Target, ferredoxin:thioredoxin reductase: MSKTKKEKNIEDTRKFVEMVAKKNAWKLTRDVEFLDSIIDGLNANYNRYGYYSCPCRDGDGVKEEDKDIICPCDYCIPDQEEYGHCYCGLYLTQDFYDSGKETQGIPERRPL

Starting binder, a nanobody: EVQLVESGGGLVQAGGSLRLSCVASGIIVRLYFLAWYRQPPGNERDWVATIFGYNIHYADSVKGRFTVSRDNAKNTLYLQMNSLEPEDTATYYCWDKWHQIWGQGTLVTVSS

Predicted starting complex, target first:
Amino acid sequence: MSKTKKEKNIEDTRKFVEMVAKKNAWKLTRDVEFLDSIIDGLNANYNRYGYYSCPCRDGDGVKEEDKDIICPCDYCIPDQEEYGHCYCGLYLTQDFYDSGKETQGIPERRPL
Amino acid sequence: EVQLVESGGGLVQAGGSLRLSCVASGIIVRLYFLAWYRQPPGNERDWVATIFGYNIHYADSVKGRFTVSRDNAKNTLYLQMNSLEPEDTATYYCWDKWHQIWGQGTLVTVSS
């Protein structure tokens, strides 16, 4: 019998998000309450589905169908290029972070 | 403990309006992924609208007639329903995606 995947706690998920930002030279949102809520959503998704599905979207719960929205999603780079931040508002370009602007709603780039 | 309580349902004539409320506790409405669903009599629950942060999305069948909003001070999510049609008859639910919590529902009946 294969072992079940270990559940992640909030600190595990925070470290994951920080690692993603560091590896990509991205900044995290300045809104600490919002950051904490996104981490909560990612953690809930991981423990439910077995992968960090985007908390800002409805995934199918099947990894192969959700590949494009596993954090960081496939749309993160083009959204940052156009708007300075990703769809969720979690990841920011350095320039957007330095501007001090608040993230805003942006159009969904994912094909429906 | 997360709880969602819907209210505001009732009987209304076609073309009329209603505003539904969803009072939340255990989560902060501004920071969490919330949705409205509806269940027509004898049918499955259908998605109506989703709100997270500044991102609001609507099912095609309600777009332009329904508006989601929130009152952060009252920790309440609203669904303003205008130009109601008999096909809008359903029990309406609010939903917290991350905790997988449903409210008890509020019945809307639209008569012709």

The target site has a helical part, including Glu33, Phe34, Ser37, Ile38, Asp40, Gly41 and Arg48, and loops carrying Asp31, Pro55 to Asp58, Gln104 and Gly105. Numbering is sequential along each chain, not by an antibody scheme. All structures and outcomes here are computed, and none is measured in an assay. Each design changes the binder and is compared with the parent, the best design so far.

We begin in CDR2 with p.Phe52Ile + p.Asn55Glu. Phe52 rests against the target's Phe34, Ile38 and Cys56, and Asn55 against its Tyr87. The pair is predicted to be harmful. No reliable pose emerges; perhaps isoleucine fills the hydrophobic patch less well than a flat ring.

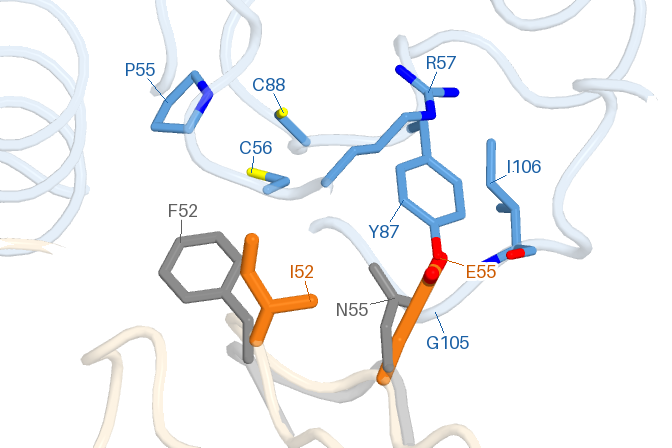
The p.Phe52Ile + p.Asn55Glu variant on the parent's pose near target Cys56 and Tyr87, with old side chains gray, new ones orange and target residues blue. Here and below, any dashes link polar atoms that lie close in one sampled model; the text goes by what most predictions agree on, which may be fewer bonds.

In CDR1, p.Leu31Val + p.Phe33Tyr replaces a leucine touching target Glu33 and Phe34 and a phenylalanine lying along target Cys56 to Asp58. The design comes out ahead in the prediction and becomes the parent. Val31 keeps the leucine's contacts, including a backbone hydrogen bond to target Ser37, and now packs against that serine too. Tyr33 hydrogen-bonds to target Asp58. A snugger fit or the new hydroxyl may outweigh the backbone bonds that CDR3 loses.

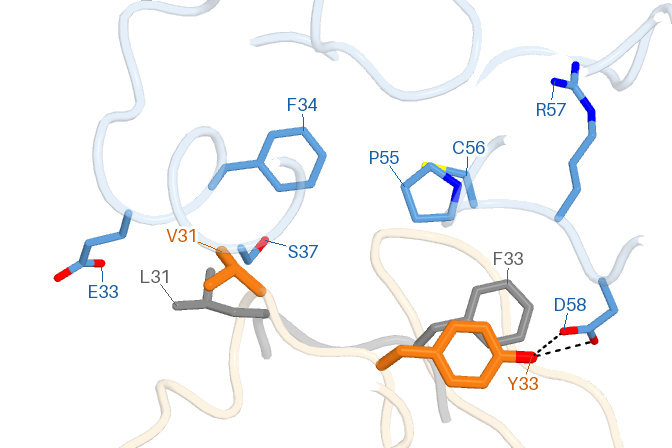
Changes p.Leu31Val + p.Phe33Tyr beside target Glu33, Phe34, Ser37 and Asp58.

Next comes p.Tyr32Phe + p.Trp98Asn. Tyr32 hydrogen-bonds to target Asp40, while Trp98 in CDR3 covers target Asp40, Gly41 and Pro55. Predicted affinity decreases sharply, and the pose is uncertain. Losing either the hydroxyl or the broad indole ring could be responsible.

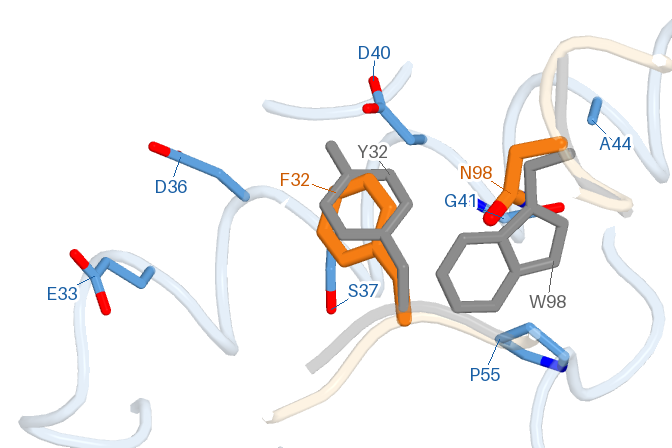
Changes p.Tyr32Phe + p.Trp98Asn, overlaid on the parent's pose near target Asp40, Gly41 and Pro55.

With p.Arg30Gly + p.Trp98Phe, the same tryptophan changes alongside an arginine that forms salt bridges with target Asp31 and Glu33. This design is predicted to bind much more weakly. It has no dependable pose, plausibly because glycine offers no charge and phenylalanine covers less surface.

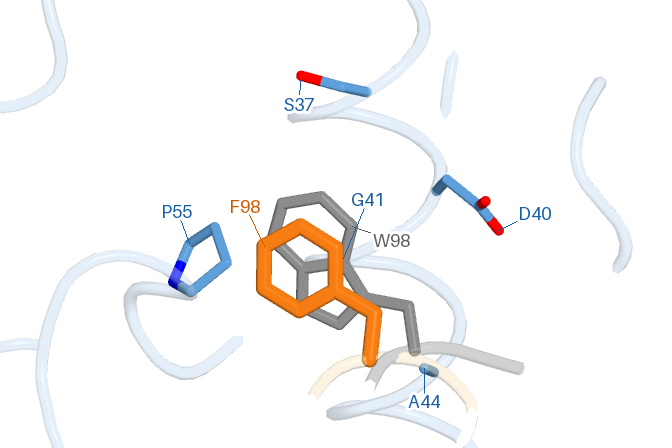
The p.Trp98Phe change near target Ser37, Gly41 and Pro55.

The pair p.Val31Leu + p.Tyr32Val alters neighbours on the target helix, Val31 against Glu33, Phe34 and Ser37, and Tyr32 against Ser37 and Asp40. It falls far behind in the prediction, with no settled pose. The starting binder accommodates Leu31, so suspicion leans toward the loss of the tyrosine.

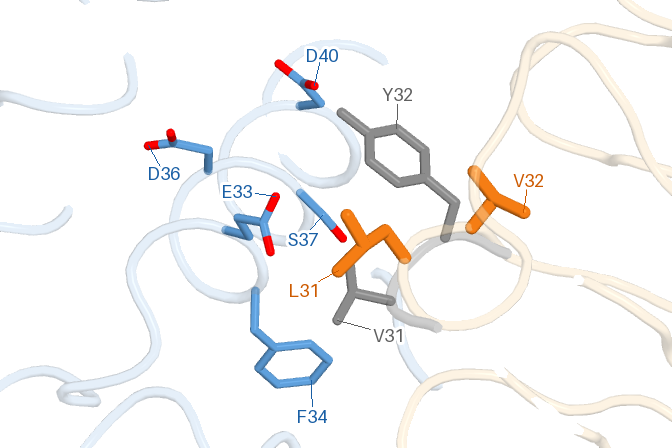
Changes p.Val31Leu + p.Tyr32Val beside target Phe34, Ser37 and Asp40.

Back in CDR2, consider p.Tyr54Asp + p.Asn55Thr. Tyr54 lies along target Thr103 to Gly105, bonding to the Thr103 backbone, and Asn55 hydrogen-bonds to target Tyr87. Predicted affinity increases greatly, making this the new parent. Asp54 touches target Gln104 and hydrogen-bonds to the Gly105 backbone, which Thr55 only grazes. Binder Lys97 gains bonds to the target backbone at Pro55 and Arg57, and Trp98 a backbone bond to target Arg48, though Tyr33 loses its bond to Asp58. A more compact CDR2 may let CDR3 seat better, but neither change can be credited alone.

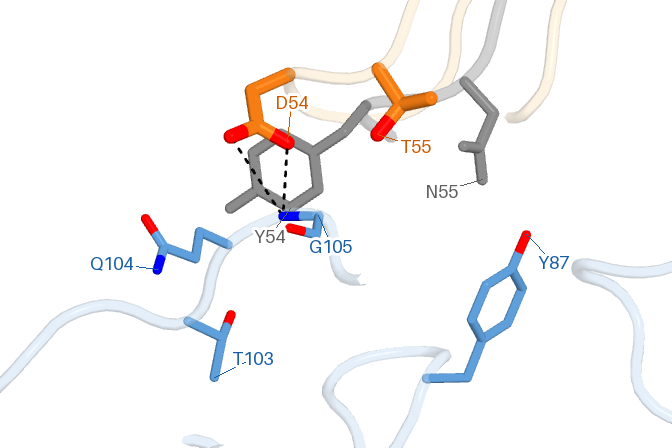
Changes p.Tyr54Asp + p.Asn55Thr beside target Tyr87, Thr103, Gln104 and Gly105.

In p.Ile28Leu + p.Tyr33Leu, the outgoing isoleucine touches target Glu33 and the tyrosine touches target Cys56. The combination is predicted to be very harmful. The binder cannot be placed reliably, perhaps because leucine is a poor substitute for a ring against Cys56.

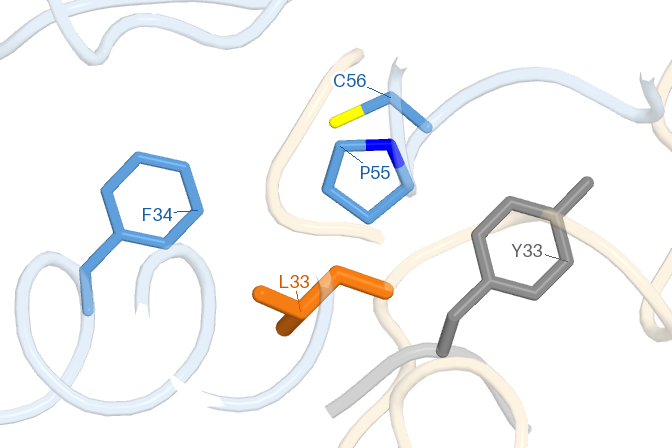
The p.Tyr33Leu change near target Phe34, Pro55 and Cys56.

Now take p.Arg30Asn + p.Asp54Leu, at the salt bridges to target Asp31 and Glu33 and the bond to target Gly105. The design is predicted to bind far more weakly, and its pose is unresolved. Asparagine lacks arginine's charge and reach, and a leucine side chain cannot hydrogen-bond, so two polar anchors probably go at once.

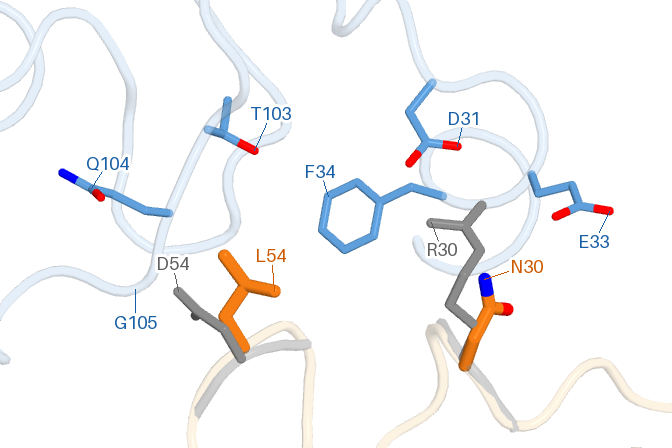
Changes p.Arg30Asn + p.Asp54Leu, overlaid on the parent's pose near target Asp31, Glu33 and Gly105.

The changes p.Asp54Gly + p.Thr55Gly involve the two CDR2 residues facing target Gln104 and Gly105. This design comes out behind in the prediction. Neither glycine keeps a lasting contact with the target, and two in a row may also loosen the loop.

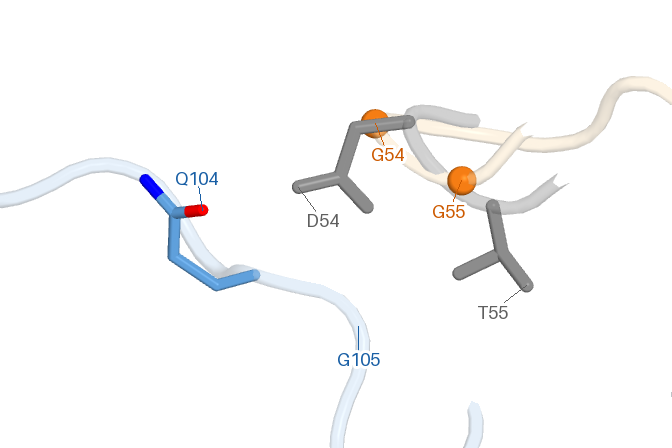
Changes p.Asp54Gly + p.Thr55Gly beside target Gln104 and Gly105.

In p.Tyr32Glu + p.Lys97Met, Tyr32 is the partner of target Asp40, and Lys97 bonds to the target backbone at Pro55 and Arg57 while pairing with Asp58. Predicted affinity drops steeply, leaving no trustworthy pose. Glutamate would likely repel Asp40, and methionine has none of lysine's charge or hydrogen-bond donors.

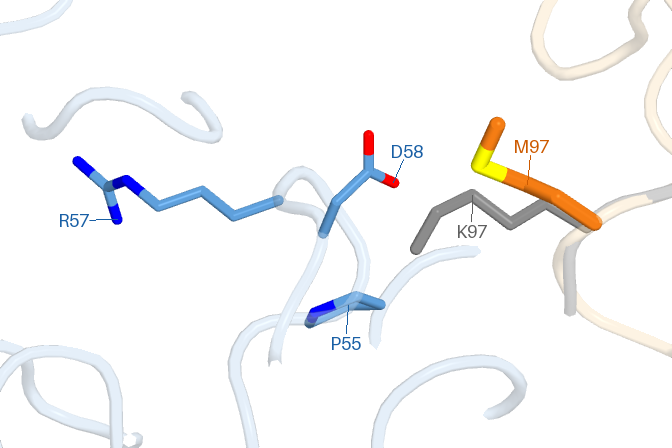
The p.Lys97Met change, overlaid on the parent's pose near target Pro55, Arg57 and Asp58.

Two aromatics change in p.Phe52Trp + p.Trp98Val. Phe52 sits on target Phe34, Ile38 and Cys56, while Trp98 spans target Ser37, Asp40, Gly41, Pro55 and Cys56. The result is far behind the parent in the prediction. The pose shifts: Trp52 meets target Arg57 instead, Val98 retains only Gly41 and Pro55, and Arg30 loses both salt bridges. Valine seems too small to hold the binder in place.

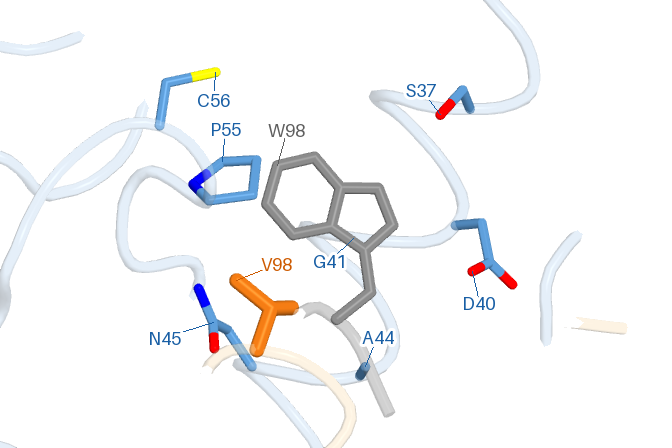
The p.Trp98Val change near target Ser37, Asp40, Gly41, Pro55 and Cys56.

The design p.Tyr33Phe + p.Phe52Trp alters two rings that both touch target Cys56. It is predicted to bind more weakly. Phe33 keeps that contact, while Trp52 touches target Phe34, Cys56 and Cys88 but no longer Ile38. The bulkier ring may fit less well, though the missing hydroxyl could also matter.

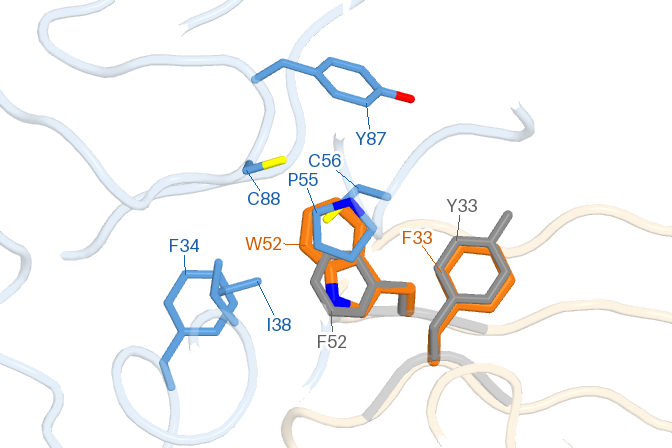
Changes p.Tyr33Phe + p.Phe52Trp near target Phe34, Ile38, Cys56 and Cys88.

The same two neighbours of target Cys56 change in p.Tyr33Gly + p.Phe52Tyr. Predicted affinity decreases greatly, and no convincing pose is found. Glycine presumably leaves a gap, while tyrosine brings a hydroxyl into a hydrophobic patch.

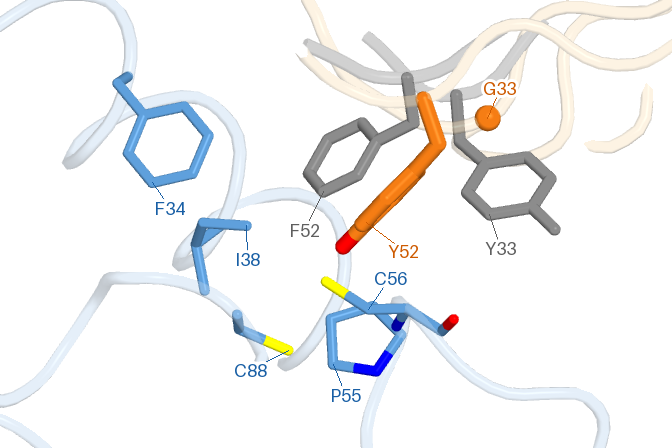
Changes p.Tyr33Gly + p.Phe52Tyr, overlaid on the parent's pose near target Phe34, Ile38 and Cys56.

With p.Arg30Lys + p.Phe52Trp, we revisit the salt bridges to target Asp31 and Glu33 and the ring on target Phe34, Ile38 and Cys56. The pair is predicted to be strongly harmful. Lys30 only brushes Glu33, Trp52 again trades Ile38 for Cys88, and binder Asp54 loses its bond to Gly105. Positive charge alone seems insufficient at position 30, where arginine's forked tip can engage two carboxylates.

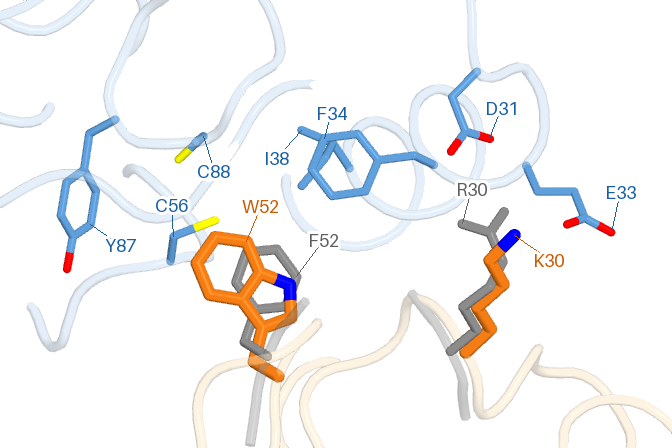
Changes p.Arg30Lys + p.Phe52Trp near target Asp31, Glu33, Phe34 and Cys88.

In p.Phe52Tyr + p.Asp54Ala, that ring changes along with the aspartate bonded to target Gly105. The design lands well behind in the prediction. Tyr52 keeps target Phe34 and Cys56 but misses Ile38, Ala54 makes no stable contact, and the bonds from CDR3 rearrange. Both of these CDR2 footholds probably suffer.

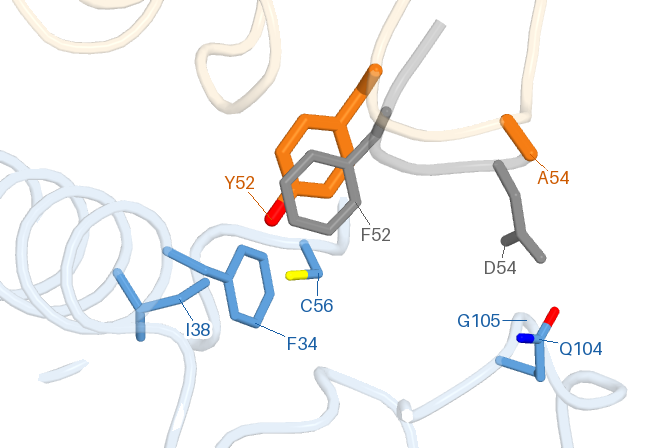
Changes p.Phe52Tyr + p.Asp54Ala near target Phe34, Ile38, Cys56 and Gly105.

The pair p.Val31Leu + p.His99Lys replaces the valine on target Glu33, Phe34 and Ser37 and a CDR3 histidine that hydrogen-bonds to target Asp40. Predicted binding is much weaker, with the pose in doubt. Lysine might be expected to suit an aspartate, and Leu31 fits in the starting binder, so the contacts do not explain this result.

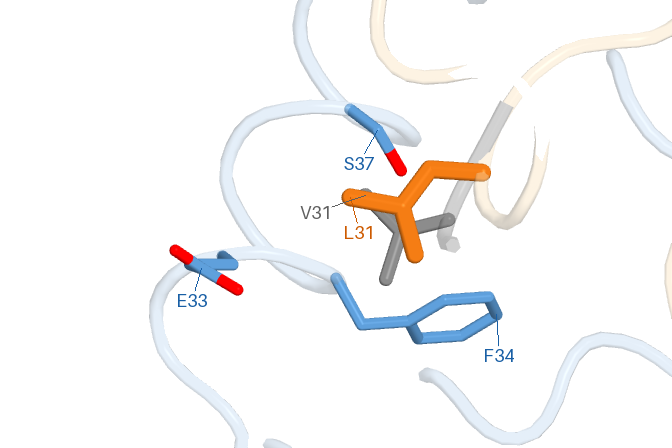
The p.Val31Leu change beside target Glu33, Phe34 and Ser37.

In p.Ile28Leu + p.Tyr33Phe, the old residues touch target Glu33 and Cys56, respectively. The changes are predicted to be harmful. Both contacts survive, but binder Trp98 resettles, losing target Asp40 and Cys56, gaining Ile38, and moving a hydrogen bond from the Ser37 backbone to that of Pro55. The cost may therefore be indirect.

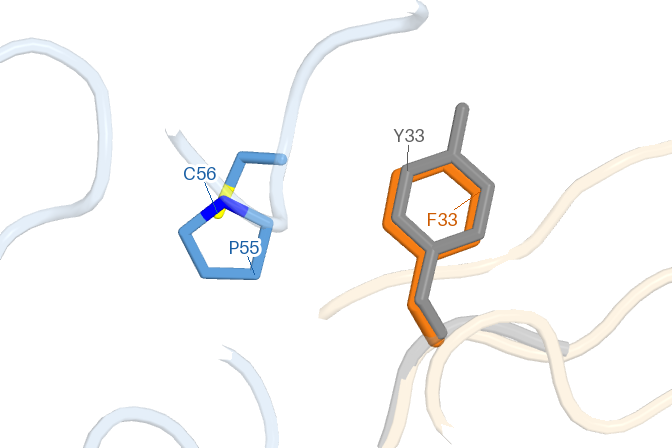
The p.Tyr33Phe change beside target Pro55 and Cys56.

The best design overall carries p.Leu31Val + p.Phe33Tyr + p.Tyr54Asp + p.Asn55Thr. It has a confidently modelled interface and is predicted to bind far more tightly than the starting binder.

Its sequence: EVQLVESGGGLVQAGGSLRLSCVASGIIVRVYYLAWYRQPPGNERDWVATIFGDTIHYADSVKGRFTVSRDNAKNTLYLQMNSLEPEDTATYYCWDKWHQIWGQGTLVTVSS

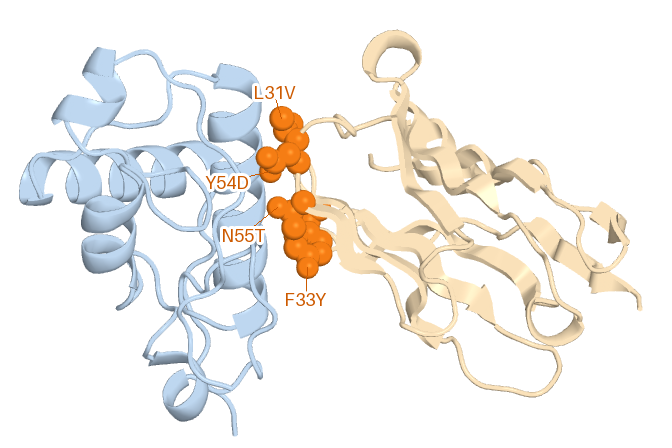
The whole final complex, with the target pale blue, the binder pale orange and side chains that differ from the start as orange spheres.

What does this target want? Since the changes come in pairs, each preference is an inference. The predictions favor an aromatic core: binder Phe52 on target Phe34, Ile38 and Cys56, Tyr33 beside Cys56, and Trp98 across Gly41 and Pro55. Around it they favor partners for the target's acids, with Arg30 for Asp31 and Glu33, Tyr32 and His99 for Asp40, and Lys97 for Asp58 and the nearby backbone. Compact residues complete the fit: Val31 against the helix, and Asp54, with Thr55 beside it, at the target's Gly105 backbone.

The predictions disfavor shrinking Trp98, removing the ring at 33, replacing Phe52 with something larger, smaller or more polar, and stripping the polar groups from positions 30, 32, 54 or 97. Even swaps as mild as arginine to lysine or tyrosine to phenylalanine appear in designs predicted to bind more weakly.